The binder covers a patch of a putative pre-16S rRNA nuclease from Actinomycetota where two helices, the loop between them and a neighboring strand come together. Nonpolar side chains share this surface with charged and polar ones.

The target sequence is MGRVLGVDLGSRRIGLAVSDPGGAVATPRGVLARSGDPAADHRTIVAEAREAGADRIVVGLPLSLSGEAGPAARAVLEEVEAIRAEAGEGMRVETHDERLTTVTAEQQLREAGVPPRRRRAVVDEVAAAVMLQAYLDGQAPAP

The 64-residue starting binder is QSPKQQVRNLEFIITALILPAEREGGFSDEDKKQIYELMRKYKKLAGNDKEALRRLKELEKRVQ

A model of the two together, with the target as the first chain:
């Protein structure tokens, strides 16, 4: 498995994380401010994946605990389809169900003693890393 | 959560705090204090895990 780019689609910012070449360990990569033009943001996400040497993008899917896709999850699914179209055939775009990841990035930052202003500054890329790590941990070992 | 997972989570947080300061060309005194406190927790939890300690040393080099 090659590198994977993890994406947390927030309303104002997009969190990014990337895996190692073996696809085992996630690391925060940064935060993108939304430009106001979703198509431009999607092109940037795909460019970040290519620059990182990733062949897969995984987007966190905020389902309710019941498993239903509310407005937030539906909006993410629409963006995922647009990202998939932008990425083309050489880049897989998947979602990761976040219902099993109950300890949030916000909770981890708070427990680590990070002050509220600083938490707000980094929560998106930490959330992307937490989501990506859960995705990687759930993958079967490569044959 | 296991100690290995706790070390990993601290690594995420430390990395995320370093990235903005690197982009802006420096760390405030408050940023450094917080990062070093987390690195102490990281080192304590990592124990004799040589790979985790190696990754911590790489992170320490980035904090200037």
């Amino acid at each position: 498995m090659g590198r994977v780019l993890g994406v947390d689609l927030g309303s104002r910012r997009i969190g990014l994380a990337v895996s190692d070449p073996g696809g085992a360990v996630a690391t925060p990569r940064g935060v993108l401010a939304r430009s106001g033009d979703p198509a431009a943001d999607h092109r940037t996400i795909v460019a970040e994946a290519r620059e990182a040497g990733a062949d897969r993008i995984v987007v966190g899917l905020p389902l309710s605990l019941s498993g239903e896709a509310g407005p937030a999850a539906r909006a993410v699914l629409e963006e995922v389809e647009a990202i998939r179209a932008e990425a083309g055939e050489g880049m897989r775009v998947e979602t990761h169900d976040e219902r099993l990841t109950t300890v949030t990035a916000e909770q981890q930052l708070r427990e680590a003693g990070v002050p509220p202003r600083r938490r707000r500054a980094v929560v998106d890329e930490v959330a992307a890393a937490v989501m990506l790590q859960a995705y990687l941990d759930g993958q079967a070992p490569a044959p | 959560q296991s100690p290995k997972q706790q070390v990993r989570n601290l690594e995420f947080i430390i990395t995320a705090l370093i990235l903005p300061a690197e982009r802006e060309g420096g760390f405030s005194d408050e940023d450094k204090k917080q990062i070093y406190e987390l690195m102490r927790k990281y080192k304590k939890l990592a124990g004799n895990d040589k790979e985790a300690l190696r990754r911590l040393k790489e992170l320490e080099k980035r904090v200037q």

The binder's first helix lies across the patch, while its second reaches the target's Ala112 to Arg118. Every structure and binding effect described here is computed, not measured. Each mutant is compared with the baseline, the best design so far.

## Position 13

Would the binder be predicted to bind better or worse after I13P? Worse, apparently. Ile13, in the first helix, rests against the target's Gln108 and Leu109. Proline touches Ala112 instead, and the binder shifts, pulling its Phe12 off the target's Ala26 and Pro28. Proline lacks a backbone hydrogen-bond donor and probably distorts the helix.

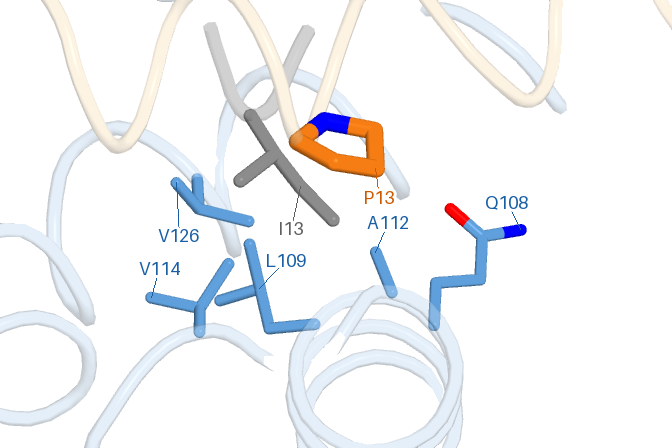
I13P near the target's Gln108, Leu109 and Ala112, with the old side chain gray, the new one orange and target residues blue. Here and below, any dashes link polar atoms that lie close in one sampled model; the text counts only contacts that most of the models share.

## Position 9

Is N9Q a neutral change as far as predicted binding goes? Yes, neutral. Asn9, in the first helix, touches the target's Gln108 and hydrogen-bonds to it. The longer glutamine keeps the contact without the bond, which suggests that the bond contributes little. The baseline stays.

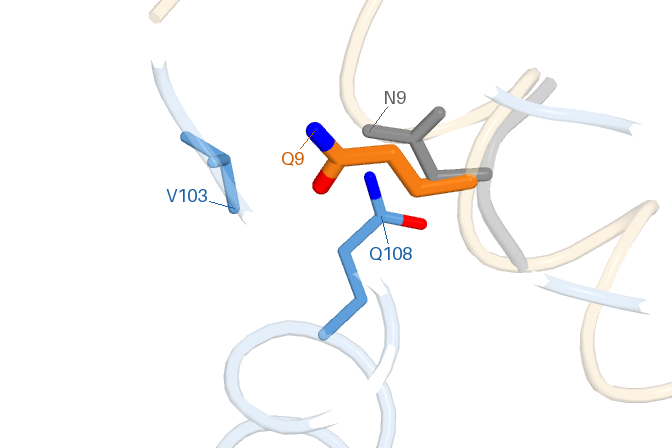
N9Q beside the target's Val103 and Gln108.

## Position 34

Is Q34L likely to harm predicted binding? No, it is likely beneficial. Gln34, in the second helix, touches the target's Val114 and hydrogen-bonds to the backbone of Gly113. Leucine gives up that bond but lies against both Val114 and Pro115, nonpolar partners that plausibly suit it. The binder's Lys41 also gains a hydrogen bond to the backbone of the target's Ala112. This mutant becomes the baseline.

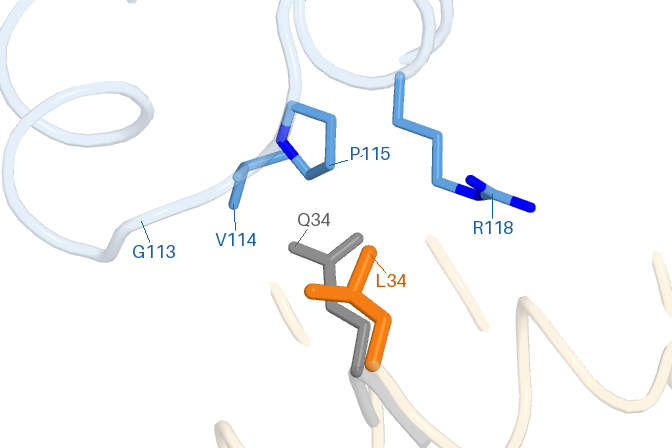
Q34L with the target's Gly113, Val114 and Pro115.

## Position 9 again

Would N9R make modelled binding better or worse? Far worse. Arginine touches the target's Gln108 without asparagine's hydrogen bond, but so does the harmless glutamine. The losses farther away may matter more: the binder's Ala16, Leu34 and Lys41 lose hold of the target's Val122, Pro115 and Ala112, respectively. A new salt bridge from the binder's Arg23 to the target's Glu125 does not compensate.

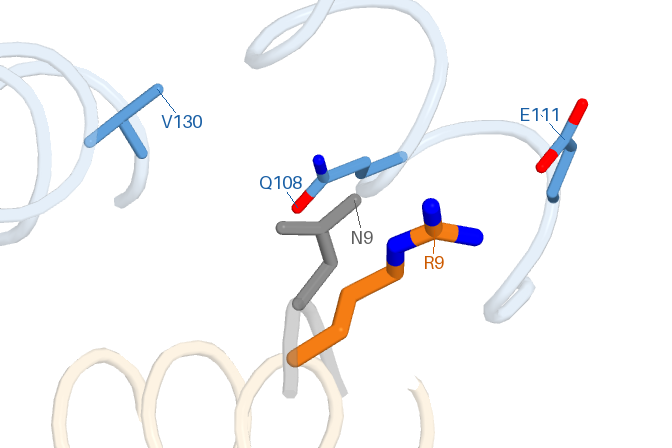
N9R near the target's Gln108, Glu111 and Val130.

## Positions 16 and 28

Is A16S+S28V neutral for computed binding? No, it is detrimental. Ala16, in the first helix, nestles against the target's Pro28, Val122 and Glu125, and serine loses Pro28. The binder's loop residue Ser28 grazes the target's Arg118, whereas valine makes no lasting contact. A hydroxyl may fit poorly in the largely nonpolar spot around position 16, but the two changes cannot be judged separately.

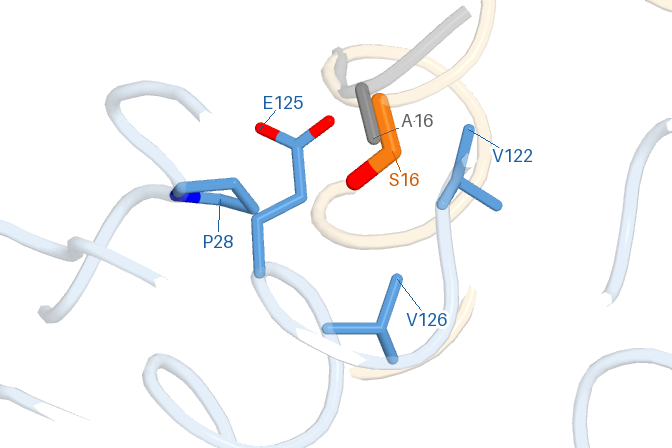
A16S among the target's Pro28, Val122, Glu125 and Val126.

## Positions 17 and 30

Is L17A+E30W expected to harm binding? Yes, severely. In the baseline, Leu17 of the first helix only brushes the target's Val122, and Glu30 of the second makes no lasting contact. The mutant cannot be placed on the target with confidence, so there are no new contacts to explain the drop or assign it to either change.

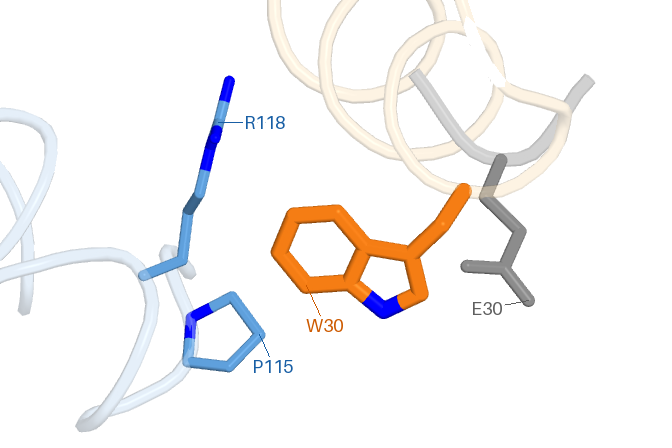
E30W with the target's Pro115 and Arg118.

## Position 28

Would the binder be expected to bind better or worse after S28E? Neither, it should be similar. Serine and glutamate both just skim the target's Arg118 from the binder's loop. The added negative charge forms no salt bridge, and the change is not kept.

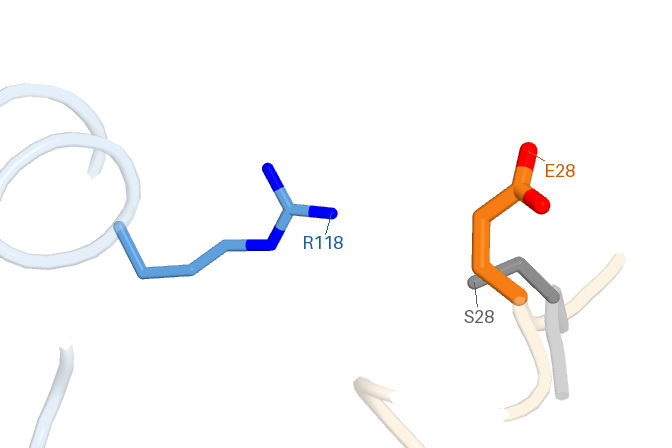
S28E near the target's Arg118.

## Another change at position 9

Is N9D a neutral change in the predictions? No, it is strongly detrimental. Aspartate stays against the target's Gln108 but loses the hydrogen bond. Glutamine does the same without penalty, so the contacts do not explain the drop. A negative charge may be unwelcome here.

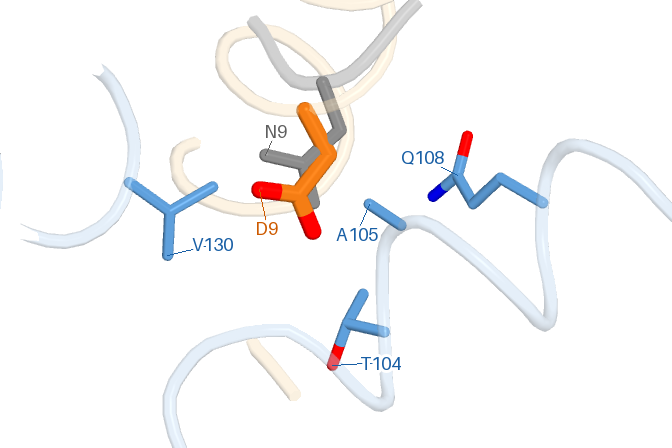
N9D near the target's Thr104, Ala105, Gln108 and Val130.

## Positions 12 and 19

Is F12I+L19N likely to hurt modelled binding? No, it likely helps. Both positions lie in the first helix. Phe12 spreads over the target's Ala26, Pro28, Ala129, Val130 and Gln133; the smaller isoleucine gives up Ala26 and Gln133 but reaches Val126. Leu19 leans on the target's Arg29, whereas asparagine hydrogen-bonds to Glu125 and the backbone of Pro28.

The binder's Ile13 also gains the target's Ala112, while Leu34 loses Pro115 and Lys41 loses its hydrogen bond. A snugger nonpolar fit and the new polar bonds could each contribute, and the pair enters the baseline together.

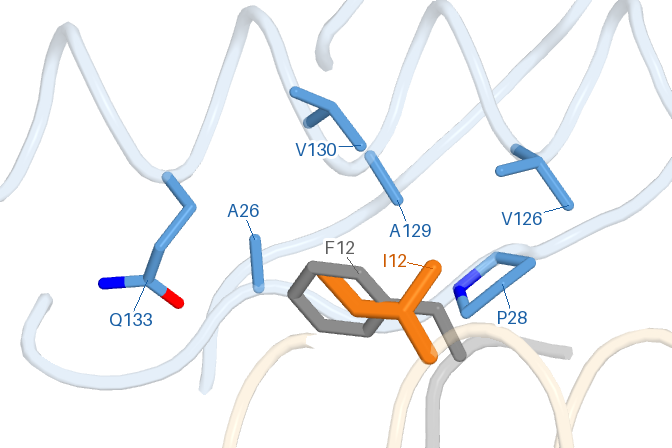
F12I among the target's Pro28, Val126, Ala129 and Val130.

## Position 55

Would R55L leave predicted binding better or worse? Worse, apparently. Arg55, in the third helix, lightly touches the target's Val25. Leucine makes no lasting contact, and the binder's Ile13 loses the target's Ala112. Such small differences explain little.

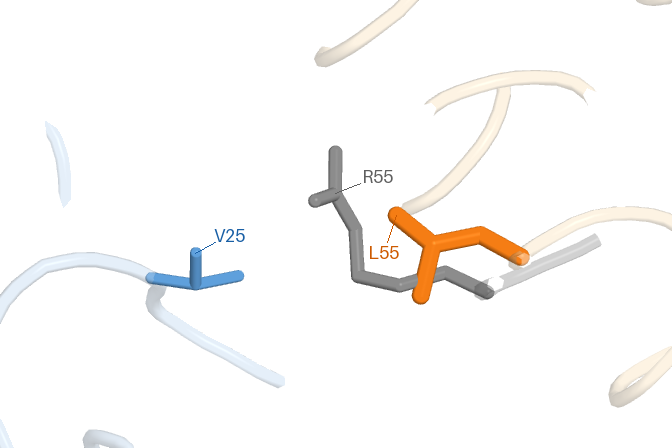
R55L near the target's Val25.

## Position 23

Is R23N neutral as far as computed binding goes? Yes. Arg23, in the first helix, only grazes the target's Arg29 and Glu125 in this baseline, so little seems to be lost when the shorter asparagine falls out of reach. Arginine stays.

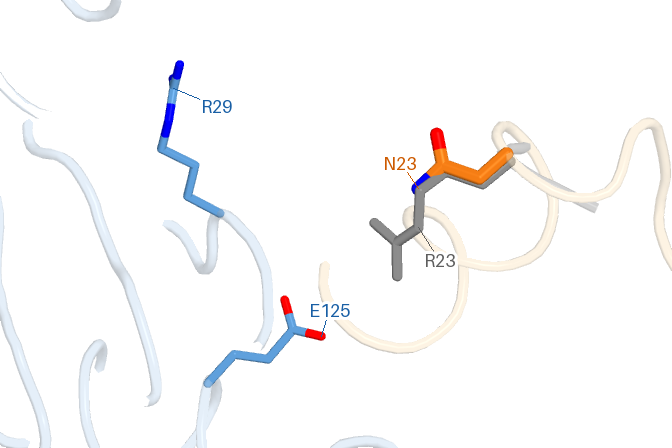
R23N with the target's Arg29 and Glu125.

## Position 31

Is D31R predicted to be harmful to binding? Yes, likely harmful. Asp31, in the second helix, forms a salt bridge with the target's Arg118. Arginine puts a positive charge against that same residue, and repulsion is the probable cost. The binder's Glu30 takes over the bridge, but its Asn19 loses the hydrogen bond to the target's Glu125.

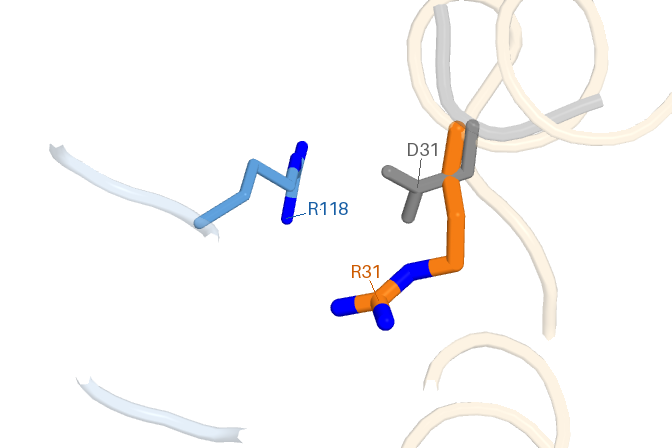
D31R beside the target's Arg118.

## Position 55 again

Would the binder be expected to bind better or worse with R55M? Worse, apparently. Methionine, like leucine, loses the light touch on the target's Val25. Both replacements remove a positive charge, which may matter in a way the contacts do not reveal.

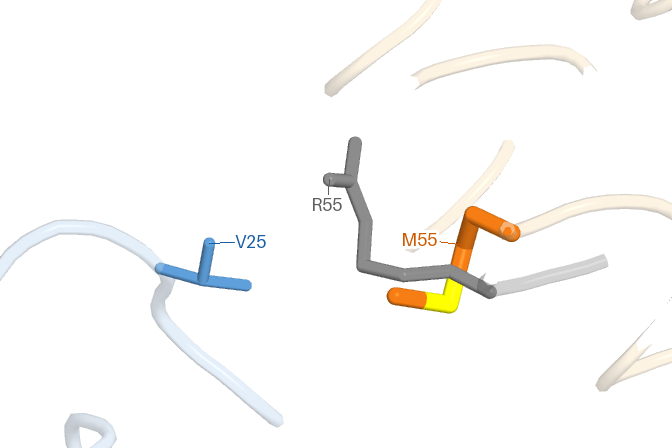
R55M near the target's Val25.

## Position 41

Is K41T a neutral change for modelled binding? Yes, neutral. Lys41, in the second helix, no longer holds the target in this baseline, and threonine does not either. The change is not kept.

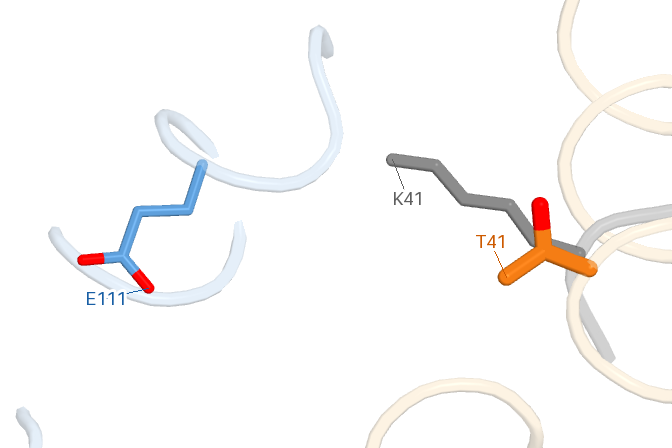
K41T with the target's Glu111.

## Position 20

Is P20L likely to harm predicted binding? No, it is likely a large benefit. Pro20, in the first helix, scarcely reaches the target's Val122, while leucine settles against Arg118, Ala121 and Val122. The binder's Arg23 now forms a salt bridge with the target's Glu125 and a hydrogen bond to the backbone of Ala121, and its Glu24 pairs with Arg118.

Leucine probably both fills a vacant nonpolar spot and lets the helix run more regularly, bringing those charges into place. This mutant becomes the baseline.

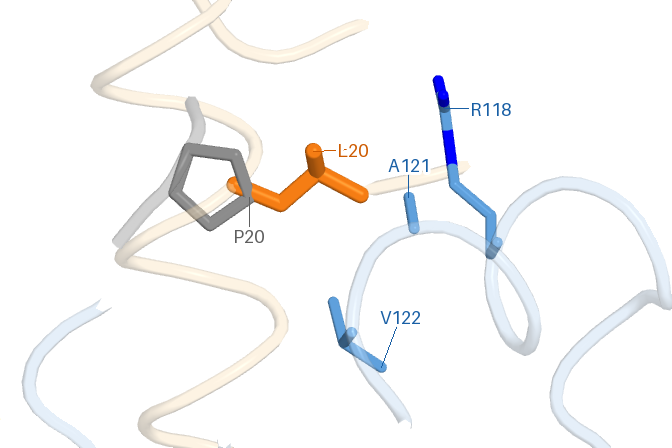
P20L with the target's Arg118, Ala121 and Val122.

## Back to position 9

Would N9R, made on this baseline, improve or weaken predicted binding? Neither, it should be similar. Asn9 now touches the target's Gln108 without a hydrogen bond, and arginine keeps that contact and adds Val103. The distant losses seen earlier do not recur, so the effect of this change seems to depend on the rest of the interface. Asparagine stays.

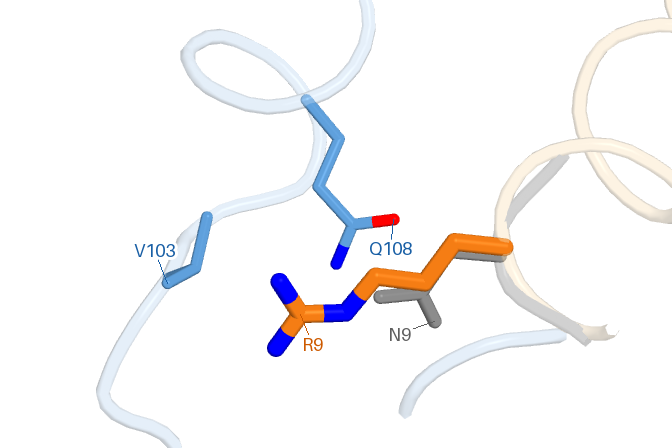
N9R beside the target's Val103 and Gln108.

## Position 16

Is A16L neutral for computed binding? No, it is strongly detrimental. Leucine keeps alanine's contacts with the target's Pro28, Val122 and Glu125 and adds Val126. However, the binder's Ile12 loses Val126, and its Arg23 loses the bond to the target's Ala121. The larger side chain probably crowds a space that alanine already fills.

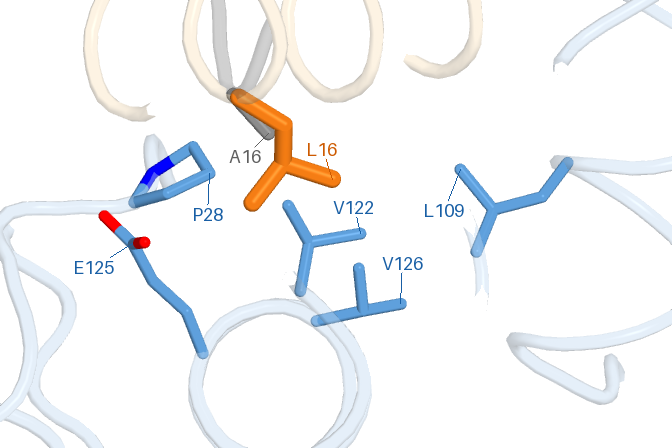
A16L among the target's Pro28, Val122, Glu125 and Val126.

## Position 11

Is E11K expected to harm binding? No, it is likely neutral. Glu11, in the first helix, brushes the target's Val25. Lysine hydrogen-bonds to the target's Thr27, which the binder's Thr15 now also touches. These contacts may be too peripheral to matter, and the baseline stays.

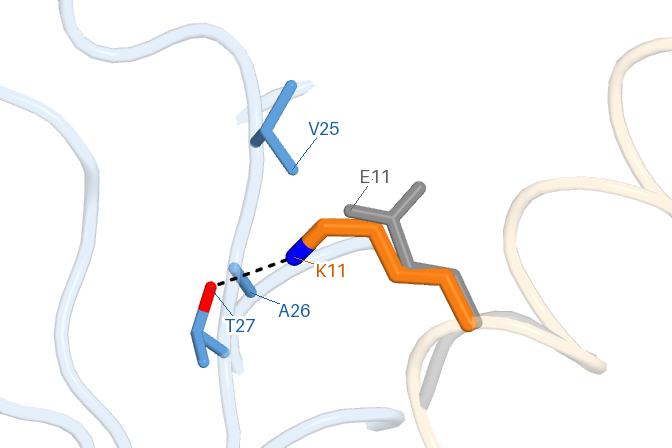
E11K near the target's Val25, Ala26 and Thr27.

## What this target wants

The best design carries F12I+L19N+P20L+Q34L. It has a confidently modelled interface and is predicted to bind far better than the start.

Its sequence is QSPKQQVRNLEIIITALINLAEREGGFSDEDKKLIYELMRKYKKLAGNDKEALRRLKELEKRVQ

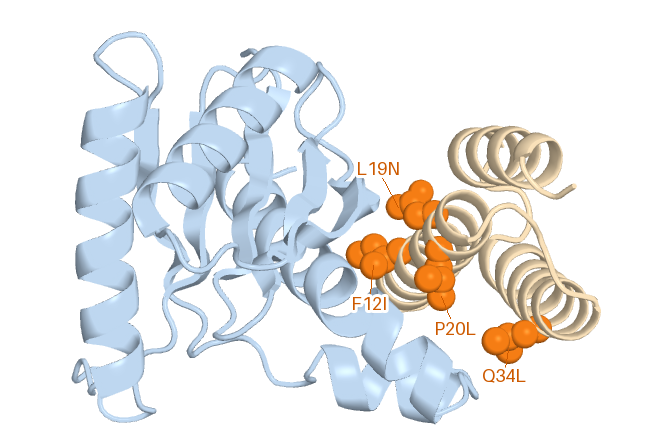
The final complex, with the target pale blue, the binder pale orange and the side chains that differ from the start as orange spheres.

The predictions favor an unbroken first helix with a closely fitted nonpolar face. The binder's Ile12 covers the target's Pro28, Val126, Ala129 and Val130, and its Ile13 meets Gln108, Leu109 and Ala112. Position 16 appears to need a side chain as small as alanine, while position 20 benefits from leucine against Ala121 and Val122. On the second helix, Leu34 and Leu38 cover the target's Val114 and Ala112.

Around this core, the predictions favor complementary polar groups. The binder's Glu24 and Asp31 face the target's Arg118, its Arg23 and Asn19 engage Glu125, and its Arg8 hydrogen-bonds to Gln133 and the backbone of Ala26. Asn19 is supported only as a pair with Ile12.

The predictions disfavor proline at binder positions 13 and 20, bulk at 16, positive charge at 31 and nonpolar replacements for Arg55. At position 9, aspartate fares badly, and arginine ranges from neutral to very costly depending on the baseline.